The binder covered a patch on a MarR family transcriptional regulator from Pseudomonadota, made of a helix end, the loop after it and the face of a second helix, with another short stretch at the edge. Every structure and outcome here was computed, so these are forecasts of binding rather than measurements.

The target: MDQDPLAFRLFNEIGIISQLSAAIMTRVLPHGLSMAQFGVLNHFVRLGGERTPAKLANAFQVTRGAMTNTLTRLEAQGFVSLRADPDDGRGKIVQITDAGRQAREDALAVLMHEVAKLDGKVNWADIEEMLPKLEALRKILDEERFKAD

The starting minibinder, 92 residues long: SNALDLPPGSPGSPRYQIDRRLVPIIRALVSSPNHSPEEYEAMLRELRRIRRDLRELLRILSPEVRATFKDLPRYVEEVMREVRERLRRARQ

Modelled complex:
């Protein structure tokens, strides 16, 4: 039996699915949004609150330069605002705007329209059962990256 | 300033203006599988205007800006086909 190890097969599938879903979203994202920009808006909508660029870069596992570039574009579009960090004289605090929330909702609507093309091909009951298990795995991976020596 | 060269997400840009008109139609289609024939006809009228304006924009935009629209013409055609199909069914 020449199957790859379970953990590798899982992470390989997640990676391929992520690439395929990104290709769909890149094709249809409105307002000139990139996947990186949409990801940041989605992060704020899902988690709320304010973030520094450094925390965002860490959350997305990108360089601070790459995140700063993404945030600068989002600010230019009016989708986020940046203000001086009162606790760090050179730092910034990032917050999503109402326009940014609307842009994320617009992107979700277009994504759902594309996903509807999969009706009859995907068993949505299976997806509903799978989602909590994926969420649990994400939480474990998030927690473990902060425990590294 | 030259609005044709604004970034695609900028409110004054040609891409933003098209998306502002297109996205509400997409929202309506997602919100319900069924609309009245009159609603579908209104959607098609606006989609034809969007398609016309998009074709004209793509003729006059710089190559750099035009490239940012790559899949949008195809997507508009797909939406129009969907609305025509729904209209046909709604008239039955």
């Amino acid at each position: 039996m020449d199957q790859d190890p379970l953990a590798f097969r899982l992470f390989n599938e997640i990676g391929i699915i992520s690439q395929l879903s990104a290709a769909i979203m890149t094709r249809v994202l409105p307002h000139g949004l990139s996947m990186a920009q949409f990801g940041v808006l989605n992060h704020f909508v899902r988690l709320g609150g304010e973030r520094t660029p450094a925390k965002l870069a860490n959350a997305f596992q990108v360089t601070r330069g790459a995140m700063t570039n993404t945030l600068t574009r989002l600010e230019a579009q009016g989708f986020v605002s940046l203000r001086a960090d009162p606790d760090d004289g050179r730092g910034k605090i990032v917050q999503i705007t109402d326009a940014g929330r609307q842009a994320r909702e617009d992107a979700l609507a277009v994504l759902m329209h594309e996903v509807a093309k999969l009706d009859g091909k995907v068993n949505w009951a299976d997806i509903e059962e799978m989602l909590p298990k994926l969420e649990a795995l994400r939480k474990i991976l998030d927690e473990e990256r902060f425990k590294a020596d | 300033s030259n609005a044709l060269d604004l970034p695609p997400g900028s409110p004054g840009s040609p891409r933003y203006q098209i998306d502002r008109r297109l996205v509400p139609i997409i929202r309506a289609l997602v919100s319900s599988p069924n609309h009245s024939p009159e609603e579908y006809e209104a959607m098609l009228r606006e989609l034809r205007r969007i398609r016309r304006d998009l074709r004209e924009l793509l003729r006059i935009l710089s190559p750099e800006v035009r490239a940012t629209f790559k899949d949008l013409p195809r997507y508009v055609e797909e939406v129009m086909r969907e609305v025509r199909e729904r209209l046909r069914r709604a008239r039955q």

Substitutions always refer to the binder, which faced the target mainly with helices 1 and 3.

The first design combined D19→A and I26→S in helix 1 with E82→Q in helix 3. D19 had rested on target P30 and hydrogen-bonded to the H31 backbone, while I26 and E82 both met target H113. The variant behaved in the model as a severely compromised binder. No reliable pose emerged. Alanine cannot make the side-chain hydrogen bond and serine offers little packing, but the blame could not be divided.

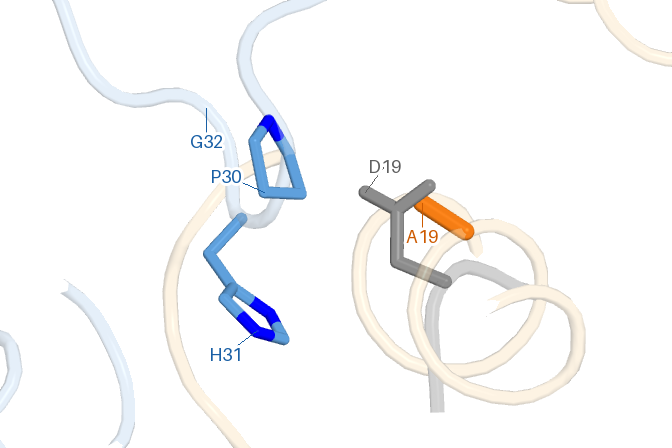
D19→A overlaid on the earlier pose near target P30, H31 and G32, with the old side chain gray, the new one orange and target residues blue. In every panel, a dashed line is a polar contact in that particular model; the text follows the consensus of the predictions, so the two can differ.

R74→E changed a helix 3 arginine that sat near another positive charge, target R27. In silico, this should raise affinity. The glutamate only grazed target R27, so relief of repulsion in this setting seemed likelier than a new salt bridge. This became the working design.

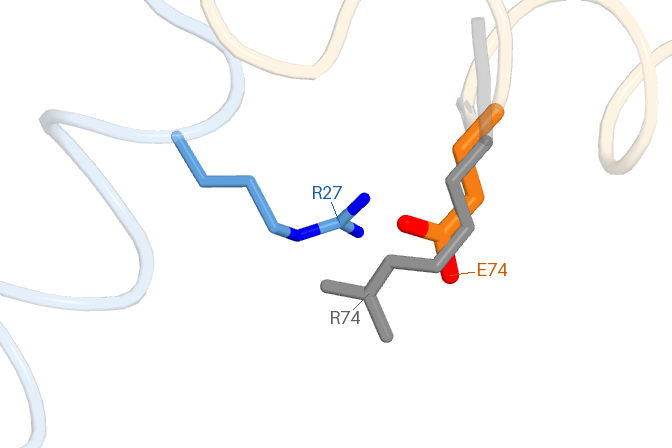
R74→E beside target R27.

Y16→I replaced a helix 1 tyrosine lying against target H31. Bearing this substitution, the binder was predicted to bind less strongly. Isoleucine still reached H31, but a flat aromatic ring probably suited the histidine better.

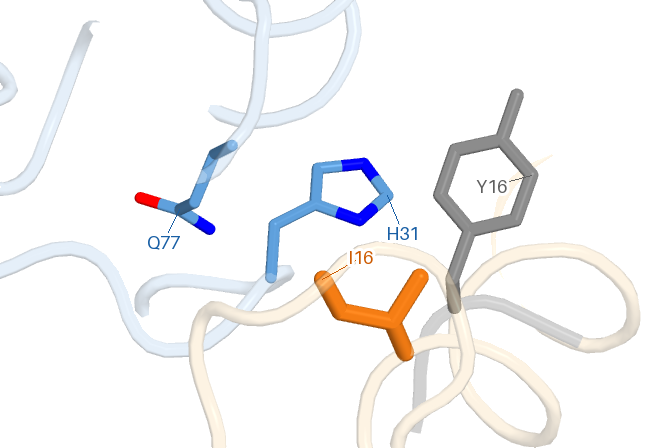
Y16→I with target H31 and Q77.

Next came V23→I, F69→M and E74→R together. V23 had touched target D106, F69 had no lasting contact, and E74 had skimmed target R27. My read of the prediction: probably a loss in affinity. I23 added target P30, but R74 again faced a like charge and binder Y75 left target V110. The returning arginine was one plausible culprit.

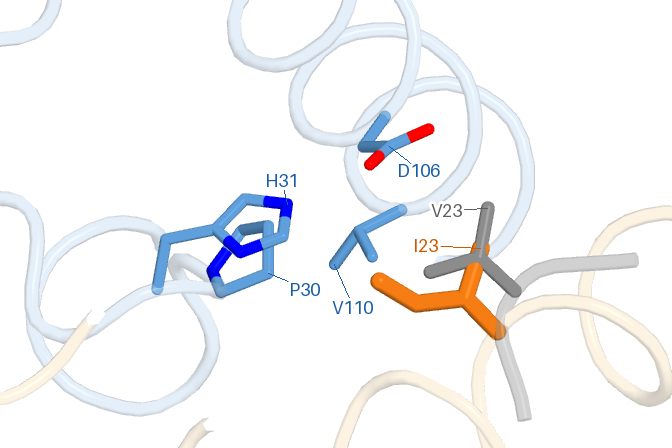
V23→I among target P30, H31, D106 and V110.

Another design joined L61→A, D71→N and E74→R. L61 lay in a loop without steady target contact, D71 leaned on target R27, and E74 brushed it. The set weakened predicted binding. N71 kept that packing, R74 found no steady partner, and the binder's N-terminal loop traded target G32 for A76. Losing two negative charges near target R27 may have hurt here.

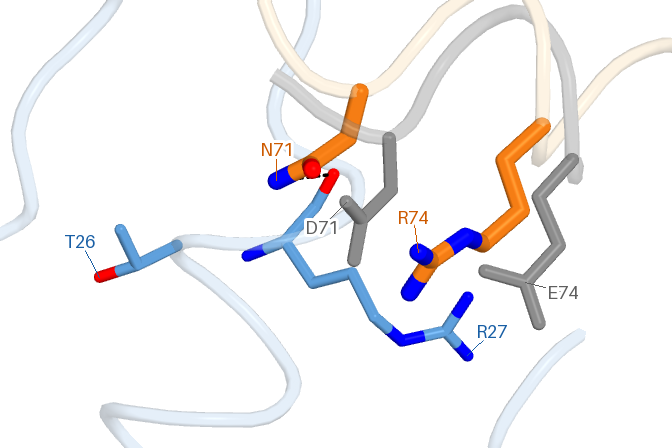
D71→N and E74→R near target T26 and R27.

F69→M and E74→R then appeared with Y75→R. Unlike its marginal companions, Y75 had been well engaged, covering target V28, V110 and H113 and hydrogen-bonding to the last. This variant behaved as a poorer binder in the calculation. R75 bonded to the backbone of target R27 and V28 but gave up V110 and H113. R74 sat near target R27 and K117, and binder E78 lost its salt bridge to target R27, so crowded positive charge may have contributed.

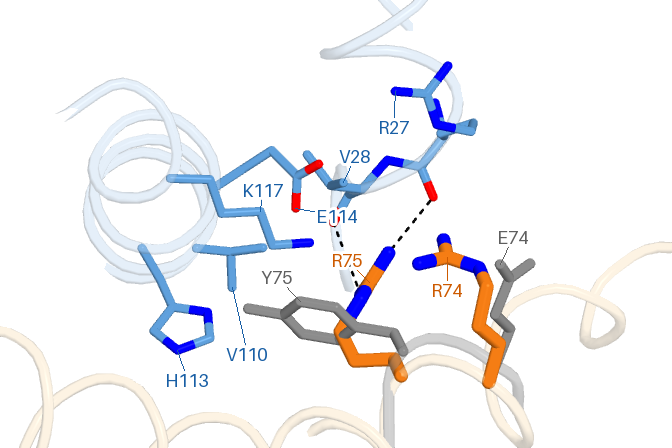
Y75→R and E74→R with target R27, V28, V110, H113, E114 and K117.

F69→M was also tried alone, at a position still lacking a steady partner. In silico, it should lower affinity. Methionine found no partner either. Binder V23 gained target P30, but Y75 lost its packing on target V110 and H113, and P8 left target G32, suggesting an indirect effect on how the binder sat.

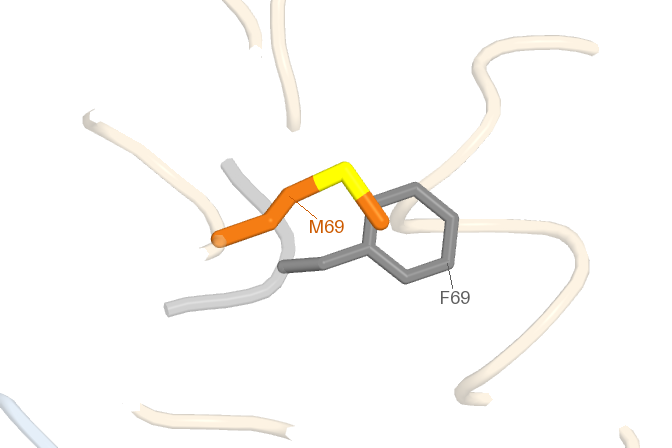
F69→M, with no target residue close enough to draw.

D19→W, E74→W and E78→W replaced three acids. D19 had held the target's P30–H31 loop, E74 had grazed target R27, and E78 had formed salt bridges with target R27 and K117. With these substitutions, the binder was expected to bind far less strongly. The model could not place it with confidence. Tryptophans could not supply those salt bridges, and their bulk may have been hard to fit.

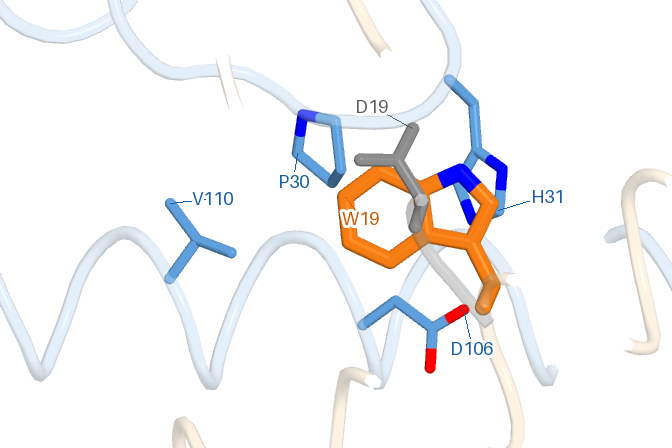
D19→W near target P30, H31, D106 and V110.

The following design carried R15→M, D71→N and Y75→R. R15 had hydrogen-bonded to the backbone of target L29, D71 had lain against target R27, and Y75 had spanned target V28, V110 and H113. My read of the modelling: probably a gain in affinity. M15 made no steady contact and N71 stayed on target R27, while R75 kept V28 and the H113 hydrogen bond and added a salt bridge to target E114. Binder P7, S10 and P11 settled onto target A76, Q77 and F79, although binder R27 lost its salt bridge to target D106. Having glutamate at position 74 may have helped accommodate R75 this time. All three substitutions entered the working design.

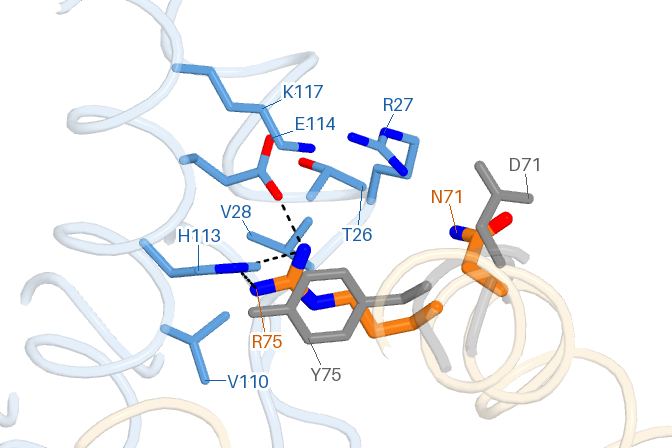
Y75→R and D71→N with target T26, R27, V28, H113, E114 and K117.

E74→R was then tested by itself, with E74 making no steady contact. It weakened binding in the model. The arginine pressed against target R27, presumably paying for the like charge without enough compensation.

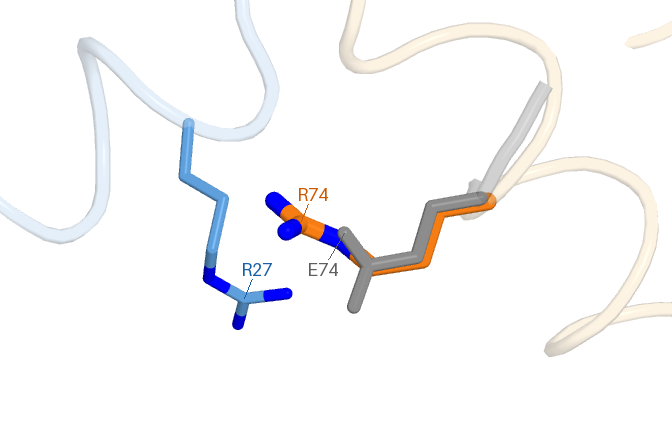
E74→R next to target R27.

P8→S, V23→Y and I26→M came as a group. P8 had brushed target Q77, V23 had met target D106, and I26 had nestled against target V110 and H113. The variant behaved computationally as a much weaker binder. It had no dependable pose. Tyrosine may have been too large for position 23, though the other changes could also have been responsible.

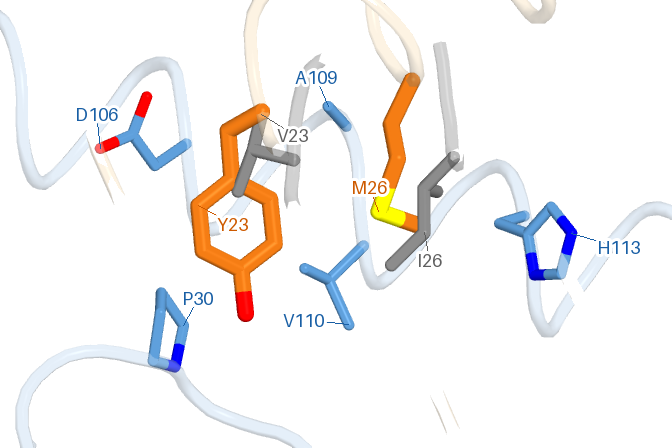
V23→Y and I26→M with target P30, D106, A109, V110 and H113.

R27→K altered the binder's own R27, in helix 1, which had hydrogen-bonded to the target E105 backbone and touched A109. In silico, this should not appreciably alter affinity. Lysine kept only the A109 contact, suggesting that the hydrogen bond was worth little. The working design kept arginine.

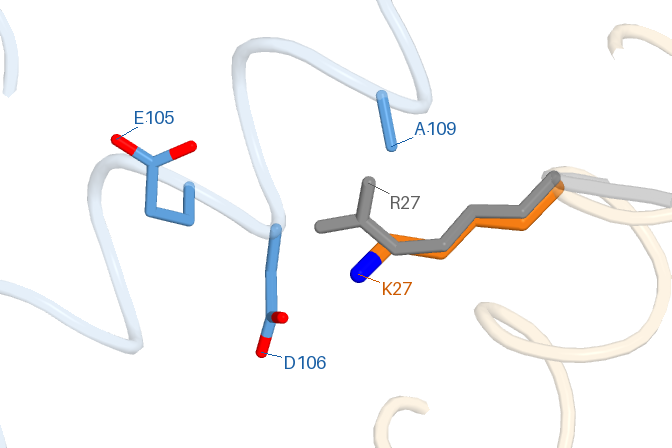
Binder R27→K near target E105, D106 and A109.

D19→N, R27→Q and E78→F followed. D19 had gripped target P30 and H31, binder R27 had met target E105 and A109, and E78 had bridged target R27 and K117. Bearing these, the binder was predicted to bind much less strongly. No trustworthy complex formed. Removing the acid between two basic target residues was a likely cost, but D19 had changed too.

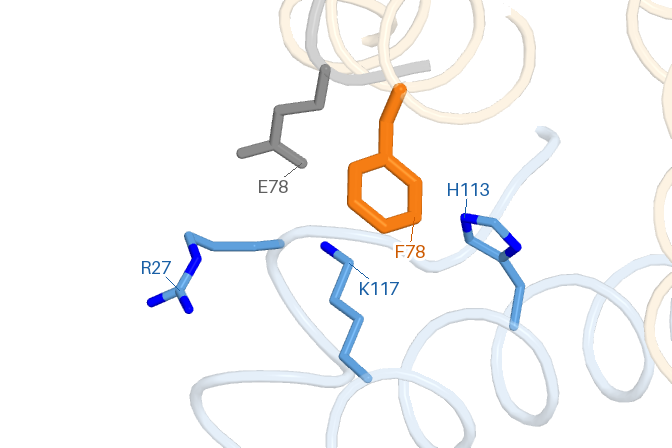
E78→F with target R27, H113 and K117.

V23→I returned alone, where valine had touched only target D106. My read of the computed result: probably a gain in affinity. Isoleucine also reached target P30, and binder R27 recovered its salt bridge to D106. The extra carbon apparently filled a small gap, and I23 joined the working design.

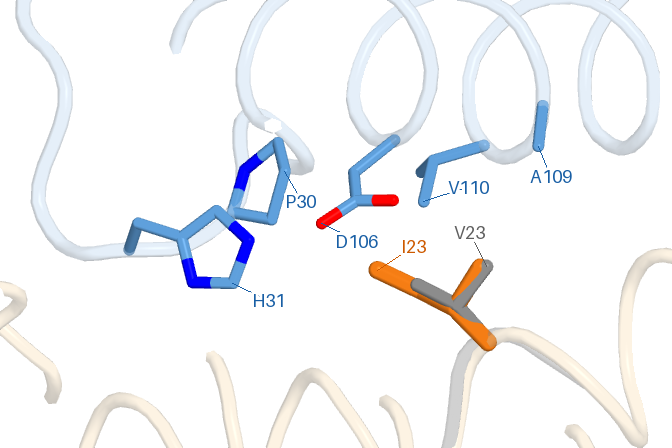
V23→I with target P30, H31, D106, A109 and V110.

F69→M and E74→R were next combined with M80→Y. By now F69 lay on target H31 and G32, while E74 and M80 had no steady partners. The combination improved predicted binding. M69 kept H31, and Y80 made no lasting contact. R74 still faced target R27 but now hydrogen-bonded to its backbone, and binder N71 gained backbone bonds to target T26 and L29, plus packing on V28. These gains may have outweighed the repulsion and some lost contacts, including the salt bridge from binder R27. F69→M and E74→R had each fared worse alone in earlier backgrounds, so context evidently mattered, though Y80 was never isolated. All three were carried forward.

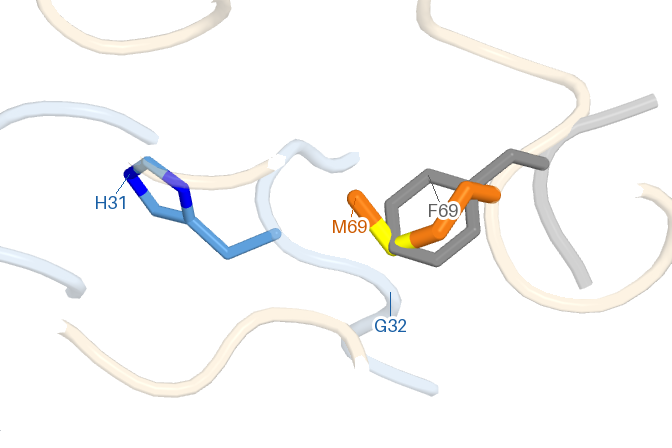
F69→M beside target H31 and G32.

P33→N, V65→S and E82→D changed two residues without steady target contacts and one that hydrogen-bonded to target H113. The variant behaved in the model as roughly equivalent to the working design. The shorter aspartate kept that bond, which probably explained the tolerance, and N33 and S65 remained unengaged. None was retained.

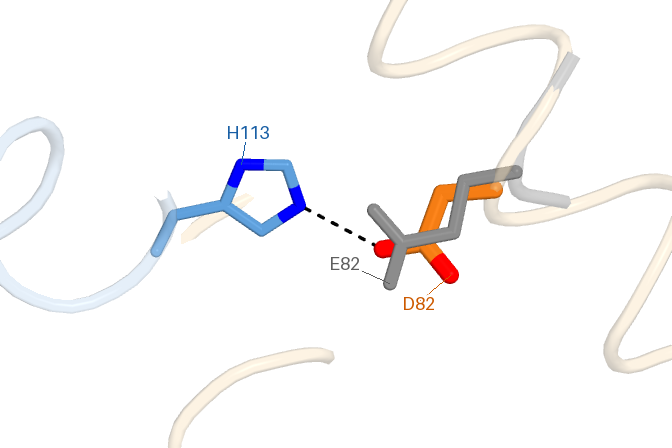
E82→D beside target H113.

The best design overall was the one that added F69→M, E74→R and M80→Y, and it was predicted to bind far better than the start. Its net substitutions were R15→M, V23→I, F69→M, D71→N, Y75→R and M80→Y.

Its sequence: SNALDLPPGSPGSPMYQIDRRLIPIIRALVSSPNHSPEEYEAMLRELRRIRRDLRELLRILSPEVRATMKNLPRRVEEVYREVRERLRRARQ

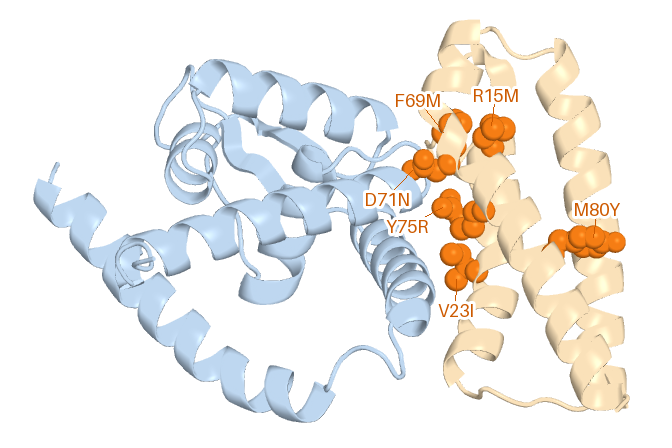
The final complex, with the target pale blue, the binder pale orange and side chains that differ from the start as orange spheres.

Against this target, the predictions favored an aromatic residue at binder position 16 and an aspartate at 19 for the target's P30–H31 loop. They favored compact hydrophobic side chains along helix 1: isoleucine at 23 near target D106, with I26 and V30 against target H113. On helix 3, the preferred arrangement had E78 between target R27 and K117, an acid of either length at 82 for target H113, and N71 and R75 bonding to the backbone around target V28.

The predictions argued against replacing D19, I26 or E78, or putting a bulky ring at 23, although those changes were only tested in groups. Methionine at 69 and arginine at 74 depended on their surroundings. In particular, a positive charge beside target R27 was favored only in a design where it also made a backbone hydrogen bond.